The target is the T9SS type A sorting domain-containing protein of Riemerella anatipestifer, possibly a single domain of it.

Target sequence: MDDIVVTETTMSVSNINAKKINLVKNTVVDTQLLFGADADIKIYNVNGQLVKSAKVNNGEALNLSSLPKGVYIVSGEVNGEKVSQKIIKK

Starting nanobody, numbered sequentially along the chain: QVQLQESGGGLVQAGGSLRLSCAASGSISSDYFLGWYRQAPGKQRELVAVIYRGETFYADSVKGRFTISRDNAKNTVYLQMDSLRPEDTAVYYCNADYNGAGRLEYWGQGTQVTVSS

Backbone model:
């Protein structure tokens, strides 16, 4: 049984599992959300309602103390690619 | 590659309890958002509960009644559902989402929960 082609496909699968640059650095947020990229970001609650917008730079923090505890979706654009990421606000 | 299999659904009277289990193939790292979603007939799928690195979140409709937990040794996520109501009737789906980014996201096939009055 020849597995050479399967091995190359397995390497392609590992690329699917490769970690990508995260828009945010901390996915559990007490008060400040830390960004790992420059972006115009939008934050949505789980019902799809926009709750915050900001222009941020890599390394910048955004204060979320006004947001209730919950799951939020942070959307932005990194290297020309639209990304979104779930966070938990404590 | 992660595969998720739910179990524990069924018919229960209002006020009763069920525990749903979601067994995962392979290890689920701490980088996964693990959660339960539900979909009632004619409605959109909605978030029920999420656990990520020990932090939990619950939809307002289930707070105080449902508890999400995980057992890393068994590679399993649970949803303990207490004080069930007819409006909790739905297909419940287990979800795993790597870093919450939706790029490596897996869903179970669903388990039916039916709560009779």
């Amino acid at each position: 049984m020849d597995d050479i082609v399967v091995t190359e496909t397995t390497m392609s699968v590992s690329n699917i599992n490769a970690k990508k640059i995260n828009l945010v650095k901390n996915t559990v947020v007490d008060t400040q959300l830390l960004f790992g990229a420059d972006a115009d970001i939008k934050i949505y609650n789980v019902n799809g309602q926009l709750v915050k917008s900001a222009k941020v730079n890599n390394g910048e923090a955004l204060n979320l103390s006004s947001l209730p505890k919950g799951v939020y979706i942070v959307s932005g654009e990194v290297n020309g690619e639209k990304v979104s990421q779930k966070i938990i606000k404590k | 590659q992660v595969q998720l299999q739910e179990s524990g659904g069924g018919l229960v009277q209002a006020g009763g309890s069920l525990r749903l289990s979601c067994a995962a193939s392979g290890s689920i790292s701490s980088d996964y958002f693990l959660g339960w979603y539900r979909q009632a007939p004619g409605k959109q799928r909605e978030l029920v509960a999420v656990i990520y690195r020990g932090e939990t979140f619950y939809a307002d409709s289930v707070k105080g009644r449902f508890t999400i937990s995980r057992d890393n040794a068994k590679n399993t996520v649970y949803l303990q559902m207490d004080s069930l109501r007819p409006e909790d009737t739905a297909v419940y789906y287990c979800n795993a989402d790597y870093n919450g980014a939706g790029r490596l996201e897996y869903w179970g096939q669903g388990t039916q929960v039916t709560v009779s009055s």

Every structure here, and every gain, loss or tie, is computed rather than measured.

## Round 1: positions 55, 104 and 106

From what the model says, E55S/L104I/Y106D likely diminishes binding relative to the starting design, which remains the incumbent. In that design, binder Glu55 in CDR2 lies against target Val28 and Ile88 and forms a salt bridge with Lys90. In CDR3, Leu104 rests on target Ile16, while Tyr106 has no steady partner. The variant cannot be placed reliably, and no single substitution can be blamed.

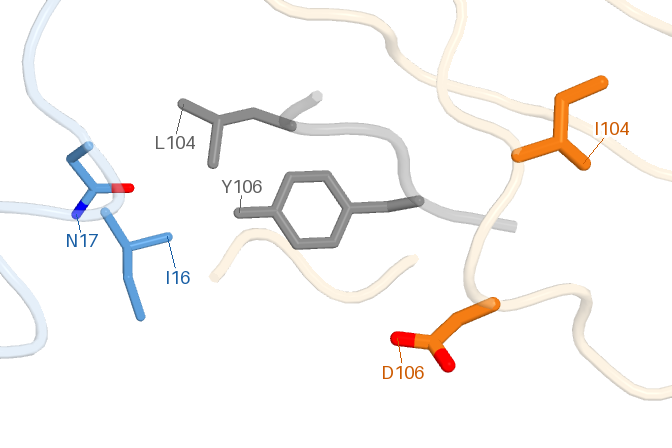
L104I and Y106D laid onto the earlier pose near target Ile16 and Asn17, with old side chains gray, new ones orange and target residues blue. Here and below, any dashes link polar atoms that lie close in one sampled model; the discussion ignores those that don't recur across predictions.

## Round 2: position 33

In silico, the F33G variant's affinity declines relative to the incumbent. The binder's Phe33, in CDR1, lies across target Thr27 and the strand residues Lys86, Ile87 and Ile88. Glycine removes the ring, and the model no longer settles on a pose, which suggests that this nonpolar contact helps anchor the complex.

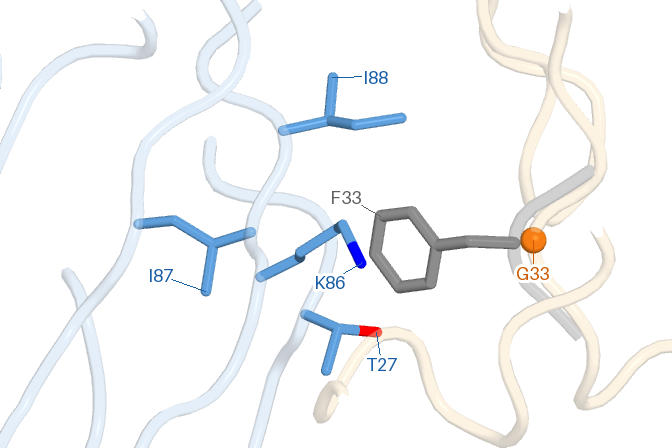
F33G laid onto the earlier pose, with target Thr27, Lys86, Ile87 and Ile88.

## Round 3: positions 33, 97 and 98

The predicted binding call for F33Y/D97Q/Y98W is a large loss. Tyrosine adds a hydroxyl to the binder's Phe33 ring, and glutamine removes the charge with which CDR3 Asp97 pairs with target Lys86. Tryptophan enlarges binder Tyr98, which has no steady contact. With no dependable structure for the variant, these effects cannot be separated.

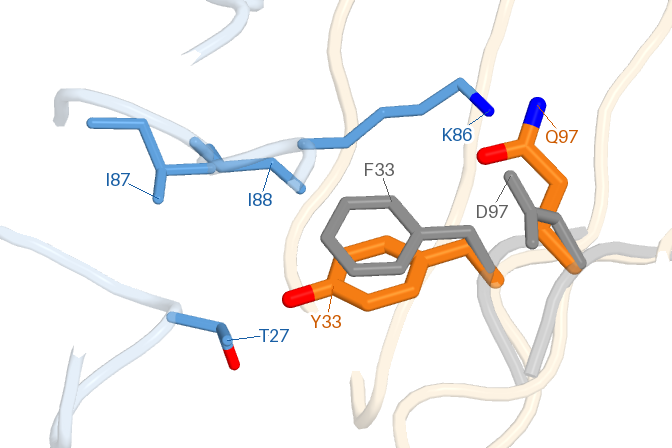
F33Y and D97Q laid onto the earlier pose, with target Thr27, Lys86, Ile87 and Ile88.

## Round 4: position 55

The model indicates that E55R likely weakens binding. It replaces the binder's acidic partner for target Lys90 with a longer, positively charged side chain. Repulsion from the lysine is a plausible cause, though the variant's placement is too uncertain to show it.

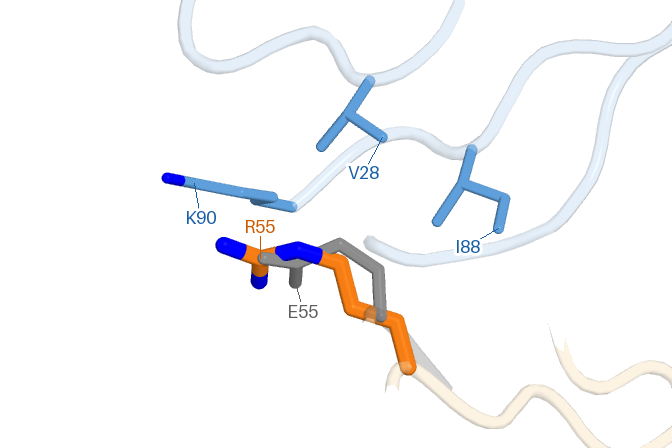
E55R with target Val28, Ile88 and Lys90.

## Round 5: position 101

In silico, the A101G variant's affinity is on par with the incumbent's, which keeps its place. Binder Ala101 in CDR3 only grazes target Ser84 and Gln85, and glycine does the same from a shifted pose. The alanine methyl group appears to contribute little.

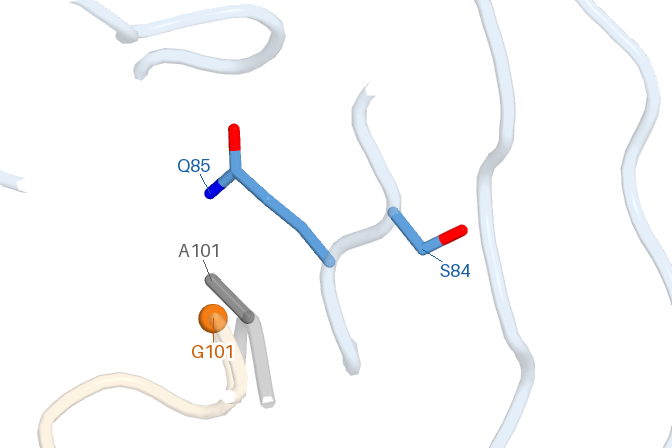
A101G with target Ser84 and Gln85.

## Round 6: position 101

The computed call for A101E is a gain in binding, and the variant becomes the incumbent. Where alanine merely brushes target Ser84 and Gln85, the binder's new glutamate forms a salt bridge with Lys20 in a target loop. Its length and negative charge probably let a nearly idle position reach an additional partner.

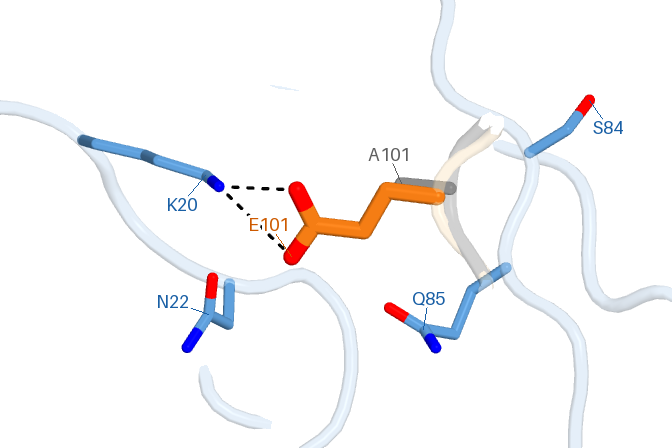
A101E with target Lys20, Asn22, Ser84 and Gln85.

## Round 7: positions 55, 57 and 101

According to the model, E55S/F57E/E101H likely diminishes binding. Binder Ser55 still touches target Ile88 but gives up the Lys90 salt bridge, and His101 leans on Gln85 instead of pairing with Lys20. In CDR2, Phe57 covers target Val46, Gly70 and Val71; glutamate reaches only the valines, putting a charge on a nonpolar patch.

Binder Tyr52 and Asn99 also lose their hydrogen bonds to target Thr27 and Gln85, respectively. New hydrogen bonds from binder Asp60 to target Asn47 evidently do not compensate. Any of the three substitutions could contribute.

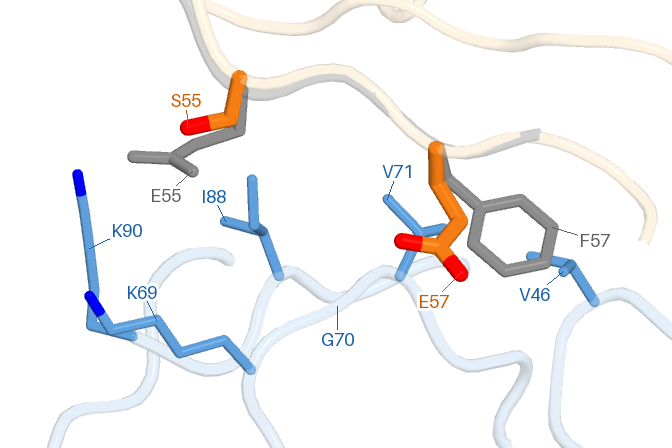
F57E and E55S, with the old binder laid onto the new pose, near target Val46, Gly70, Val71, Ile88 and Lys90.

## Round 8: positions 33, 50 and 57

In silico, the F33N/V50I/F57W variant's affinity falls far below the incumbent's. Asparagine replaces the binder's Phe33 ring with a small polar group. The other substitutions enlarge CDR2 residues Val50 and Phe57, which both touch target Val71. Lost nonpolar contact and crowding are both possible, but no trustworthy pose emerges to distinguish them.

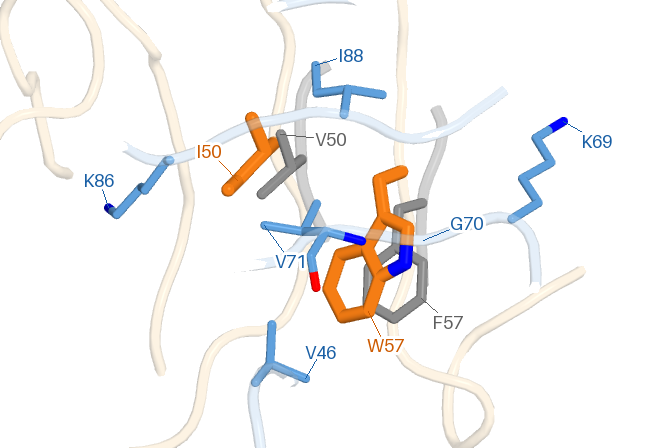
F57W and V50I with target Val46, Gly70, Val71, Lys86 and Ile88.

## Round 9: position 55

The predicted binding call for E55D is no change, so the incumbent stays. The shorter acid keeps no steady hold on target Ile88 or Lys90, and the hydrogen bonds from binder Tyr52 to Thr27 and from Asn99 to Gln85 disappear. Meanwhile, binder Phe57 picks up target Ile88, Tyr37 hydrogen-bonds to Lys86, and Asp60 makes a backbone hydrogen bond with Asn47. These gains may offset the losses, so the Lys90 salt bridge looks replaceable in this background.

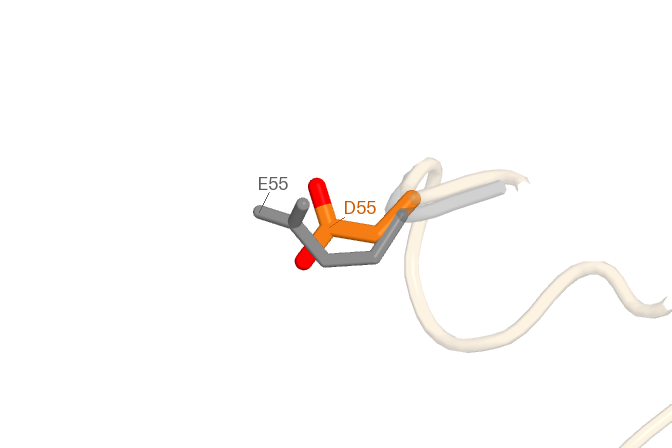
E55D with the old binder laid onto the new pose and no target residue close enough to be drawn.

## Round 10: position 97

From what the model says, D97R likely has little effect on binding, and it is not kept. The binder loses the salt bridge from Asp97 to target Lys86 and adopts a different pose, in which arginine hydrogen-bonds to the backbone of target Asn47 and lies along Gly48 and Gln49. The tie therefore does not show that the original pose tolerates a positive charge here.

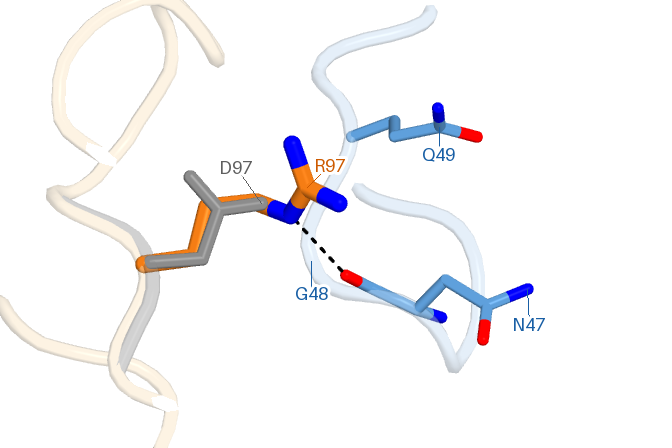
D97R with the old binder laid onto the new pose, near target Asn47, Gly48 and Gln49.

## Round 11: position 97

In silico, the D97W variant's affinity roughly matches that of the incumbent, which is retained. Tryptophan rests against target Lys86 in place of the salt bridge, and the pose shifts. Binder Asn99 trades its backbone hydrogen bond with Gln85 for a bond to the Lys86 backbone, while Gly100 loses its backbone pairing with Lys86 and Tyr52 its bond to Thr27. An aromatic ring can suit lysine's long hydrocarbon stem, which may help explain why the acid is dispensable.

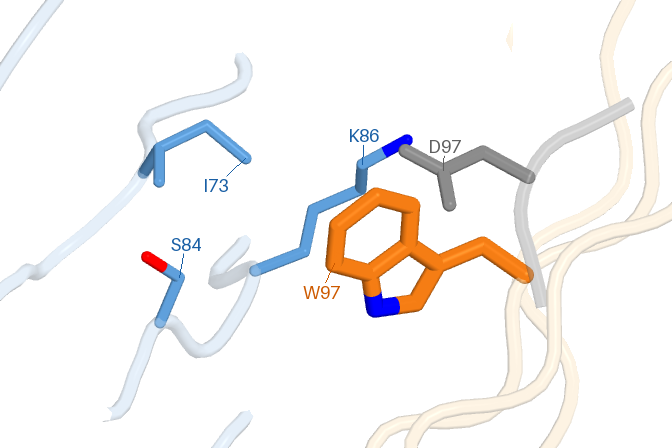
D97W with target Ile73, Ser84 and Lys86.

## Round 12: positions 33, 50 and 97

The computed call for F33S/V50F/D97E is a loss of binding. All three new binder residues converge on target Lys86: Ser33 hydrogen-bonds to it, Phe50 moves from Val71 to lie against it, and Glu97 preserves the salt bridge. In the shifted pose, position 33 no longer covers target Thr27, Ile87 or Ile88, binder Tyr52 leaves Thr27, and Glu55 leaves Ile88. Glu55 gains a salt bridge to target Lys69, but the added polar contacts seem a poor exchange for the lost packing.

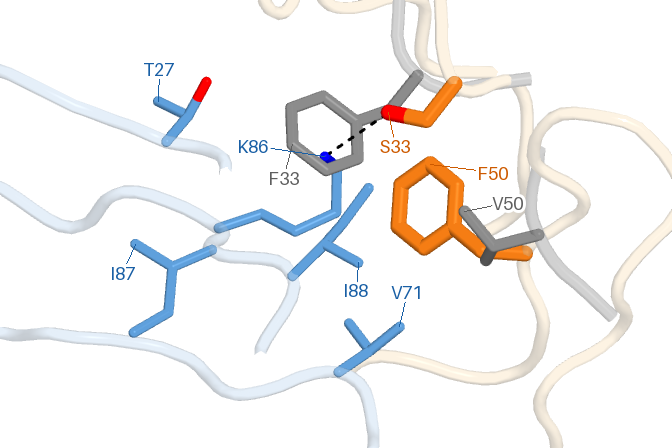
F33S and V50F with target Thr27, Val71, Lys86, Ile87 and Ile88.

## Round 13: positions 52, 55 and 56

The model suggests that Y52R/E55L/T56S sharply diminishes binding. Binder Tyr52 hydrogen-bonds to target Thr27 and sets its ring against Thr27, Val28 and Ile88, a largely nonpolar surface that should suit arginine poorly. Leucine removes the partner for target Lys90, while serine trims Thr56, which only skims target Lys69. The variant has no convincing placement, so the cause within this CDR2 cluster is unresolved.

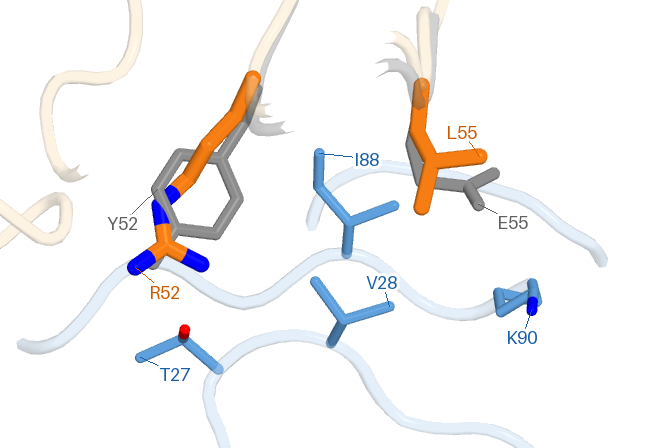
Y52R and E55L laid onto the earlier pose, with target Thr27, Val28, Ile88 and Lys90.

## Round 14: position 33

In silico, the F33Y variant's affinity drops steeply relative to the incumbent. The only addition is a hydroxyl on the binder ring that covers target Thr27, Lys86, Ile87 and Ile88, yet the model can no longer dock the binder reliably. The site may lack room or a hydrogen-bond partner for that group. Together with F33G, this suggests a close fit to phenylalanine, and F33Y alone could account for the loss in round 3.

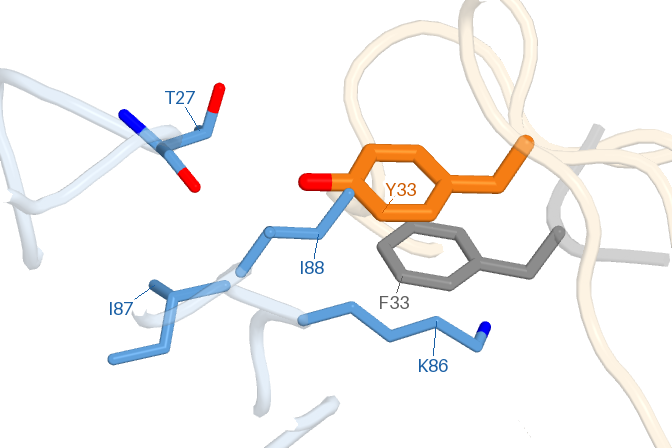
F33Y with target Thr27, Lys86, Ile87 and Ile88.

## Round 15: positions 30, 52 and 104

The predicted binding call for S30E/Y52F/L104V is a gain, and all three substitutions enter the incumbent. Binder Phe52 keeps the ring contacts with target Thr27, Val28 and Ile88 but loses the hydrogen bond to Thr27, which now bonds to binder Asn99. Framework Leu47 loses contact with target Val46.

Neither position 30 in CDR1 nor position 104, by now away from target Ile16, has a steady contact before or after. The Tyr52 hydroxyl looks unnecessary, but the gain cannot be assigned to one substitution.

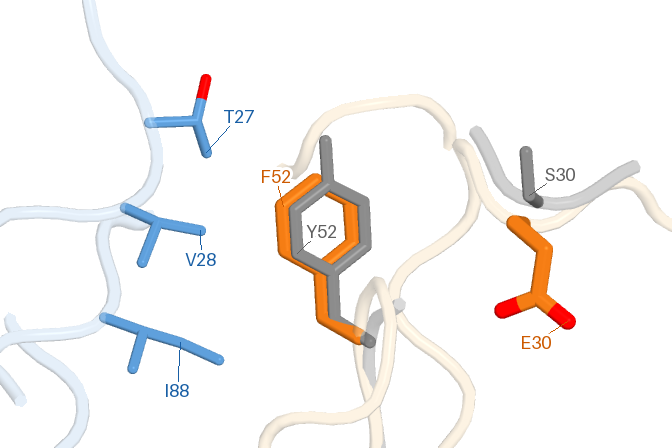
Y52F and S30E, with the old binder laid onto the new pose, near target Thr27, Val28 and Ile88.

## Round 16: position 104

From what the model says, V104P likely enhances binding, and it is carried forward. Neither valine nor proline holds a steady target contact, although binder Phe57 gains contact with target Val46. Proline restricts the backbone and may steady CDR3 in a useful shape, but the contacts do not establish that.

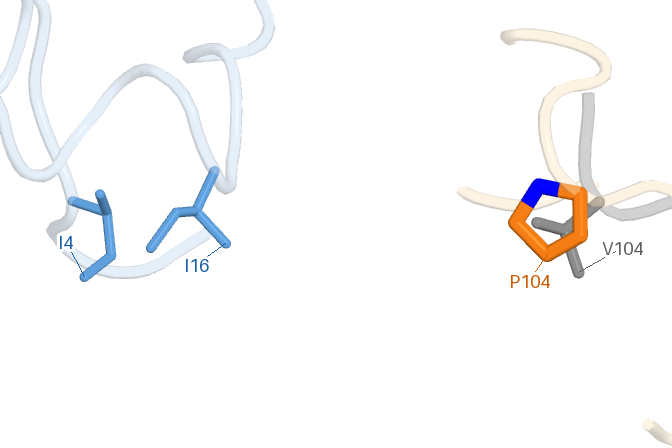
V104P with target Ile4 and Ile16.

## Round 17: position 102

In silico, the G102E variant's affinity is far lower than the incumbent's. Binder Gly102 in CDR3 has no steady contact, and glutamate only just reaches target Lys19. The pose shifts, pulling binder Phe33 off target Thr27 and Ile87, and Leu47 off Val71. New links from binder Tyr37 to target Lys86 and from Glu55 to Lys69 apparently cannot make up for this. The loop may need glycine's small size or backbone freedom here.

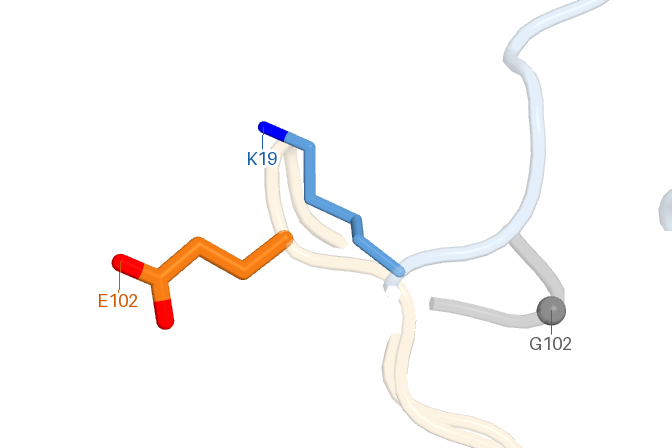
G102E with the old binder laid onto the new pose, near target Lys19.

## Round 18: position 55

The computed call for E55D on the present incumbent is a loss of binding. Aspartate keeps the salt bridge with target Lys90 but loses glutamate's packing against Ile88 and Lys90, and binder Phe57 leaves target Val46. The same substitution ties in round 9, where other contacts form, so the value of glutamate's extra length seems to depend on the rest of the binder.

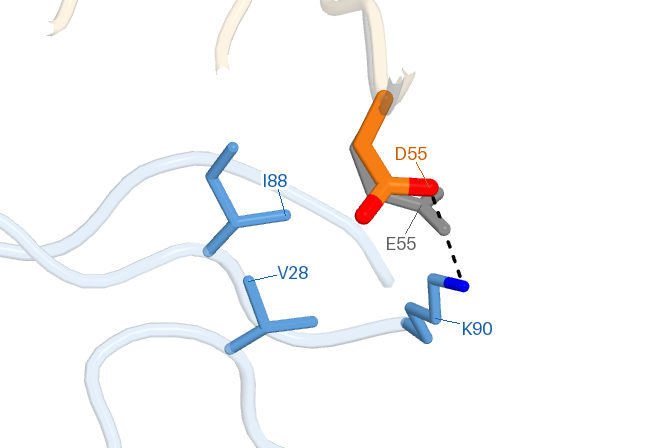
E55D with target Val28, Ile88 and Lys90.

## What the predictions favor

The best design overall comes from round 16 and carries S30E/Y52F/A101E/L104P relative to the start. It is predicted to bind far better than the starting nanobody, with moderate confidence in the modelled interface.

Final sequence: QVQLQESGGGLVQAGGSLRLSCAASGSISEDYFLGWYRQAPGKQRELVAVIFRGETFYADSVKGRFTISRDNAKNTVYLQMDSLRPEDTAVYYCNADYNGEGRPEYWGQGTQVTVSS

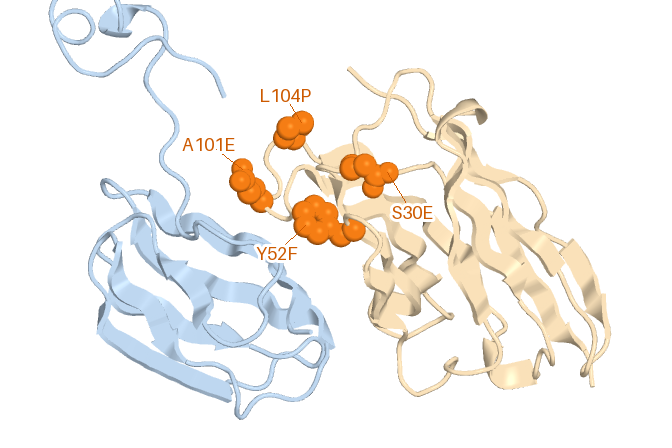
The whole final complex, with the target pale blue, the binder pale orange and side chains that differ from the start as orange spheres.

The predictions favor an aromatic core on the binder. Phe33, over target Thr27 and Lys86 through Ile88, is the clearest requirement: every variant that replaces it fares worse, even with tyrosine. Position 52 accepts phenylalanine or tyrosine against target Thr27, Val28 and Ile88. Binder Phe57 covers target Val46, Gly70 and Val71, with Leu47 also on Val71, although Phe57 is never changed alone.

Around that core, the model favors acids that reach target lysines. Binder Glu101, paired with Lys20, gives an isolated predicted gain. Glutamate is the safest choice at position 55, facing Lys90, where arginine should be avoided. Asp97 pairs with Lys86 but can be replaced without predicted cost when the pose adjusts.

In CDR3, binder Asn99 hydrogen-bonds to target Thr27 and Gln85, and Gly100 pairs backbone to backbone with Lys86. The predictions favor proline at 104 and glycine over glutamate at 102, so a nearby lysine is not reason enough to add an acid. Binder Arg103 sits close to the like-charged target Lys20, a possible liability that remains untested. Above all, the predictions argue against trading the packing around Phe33 for extra polar contacts.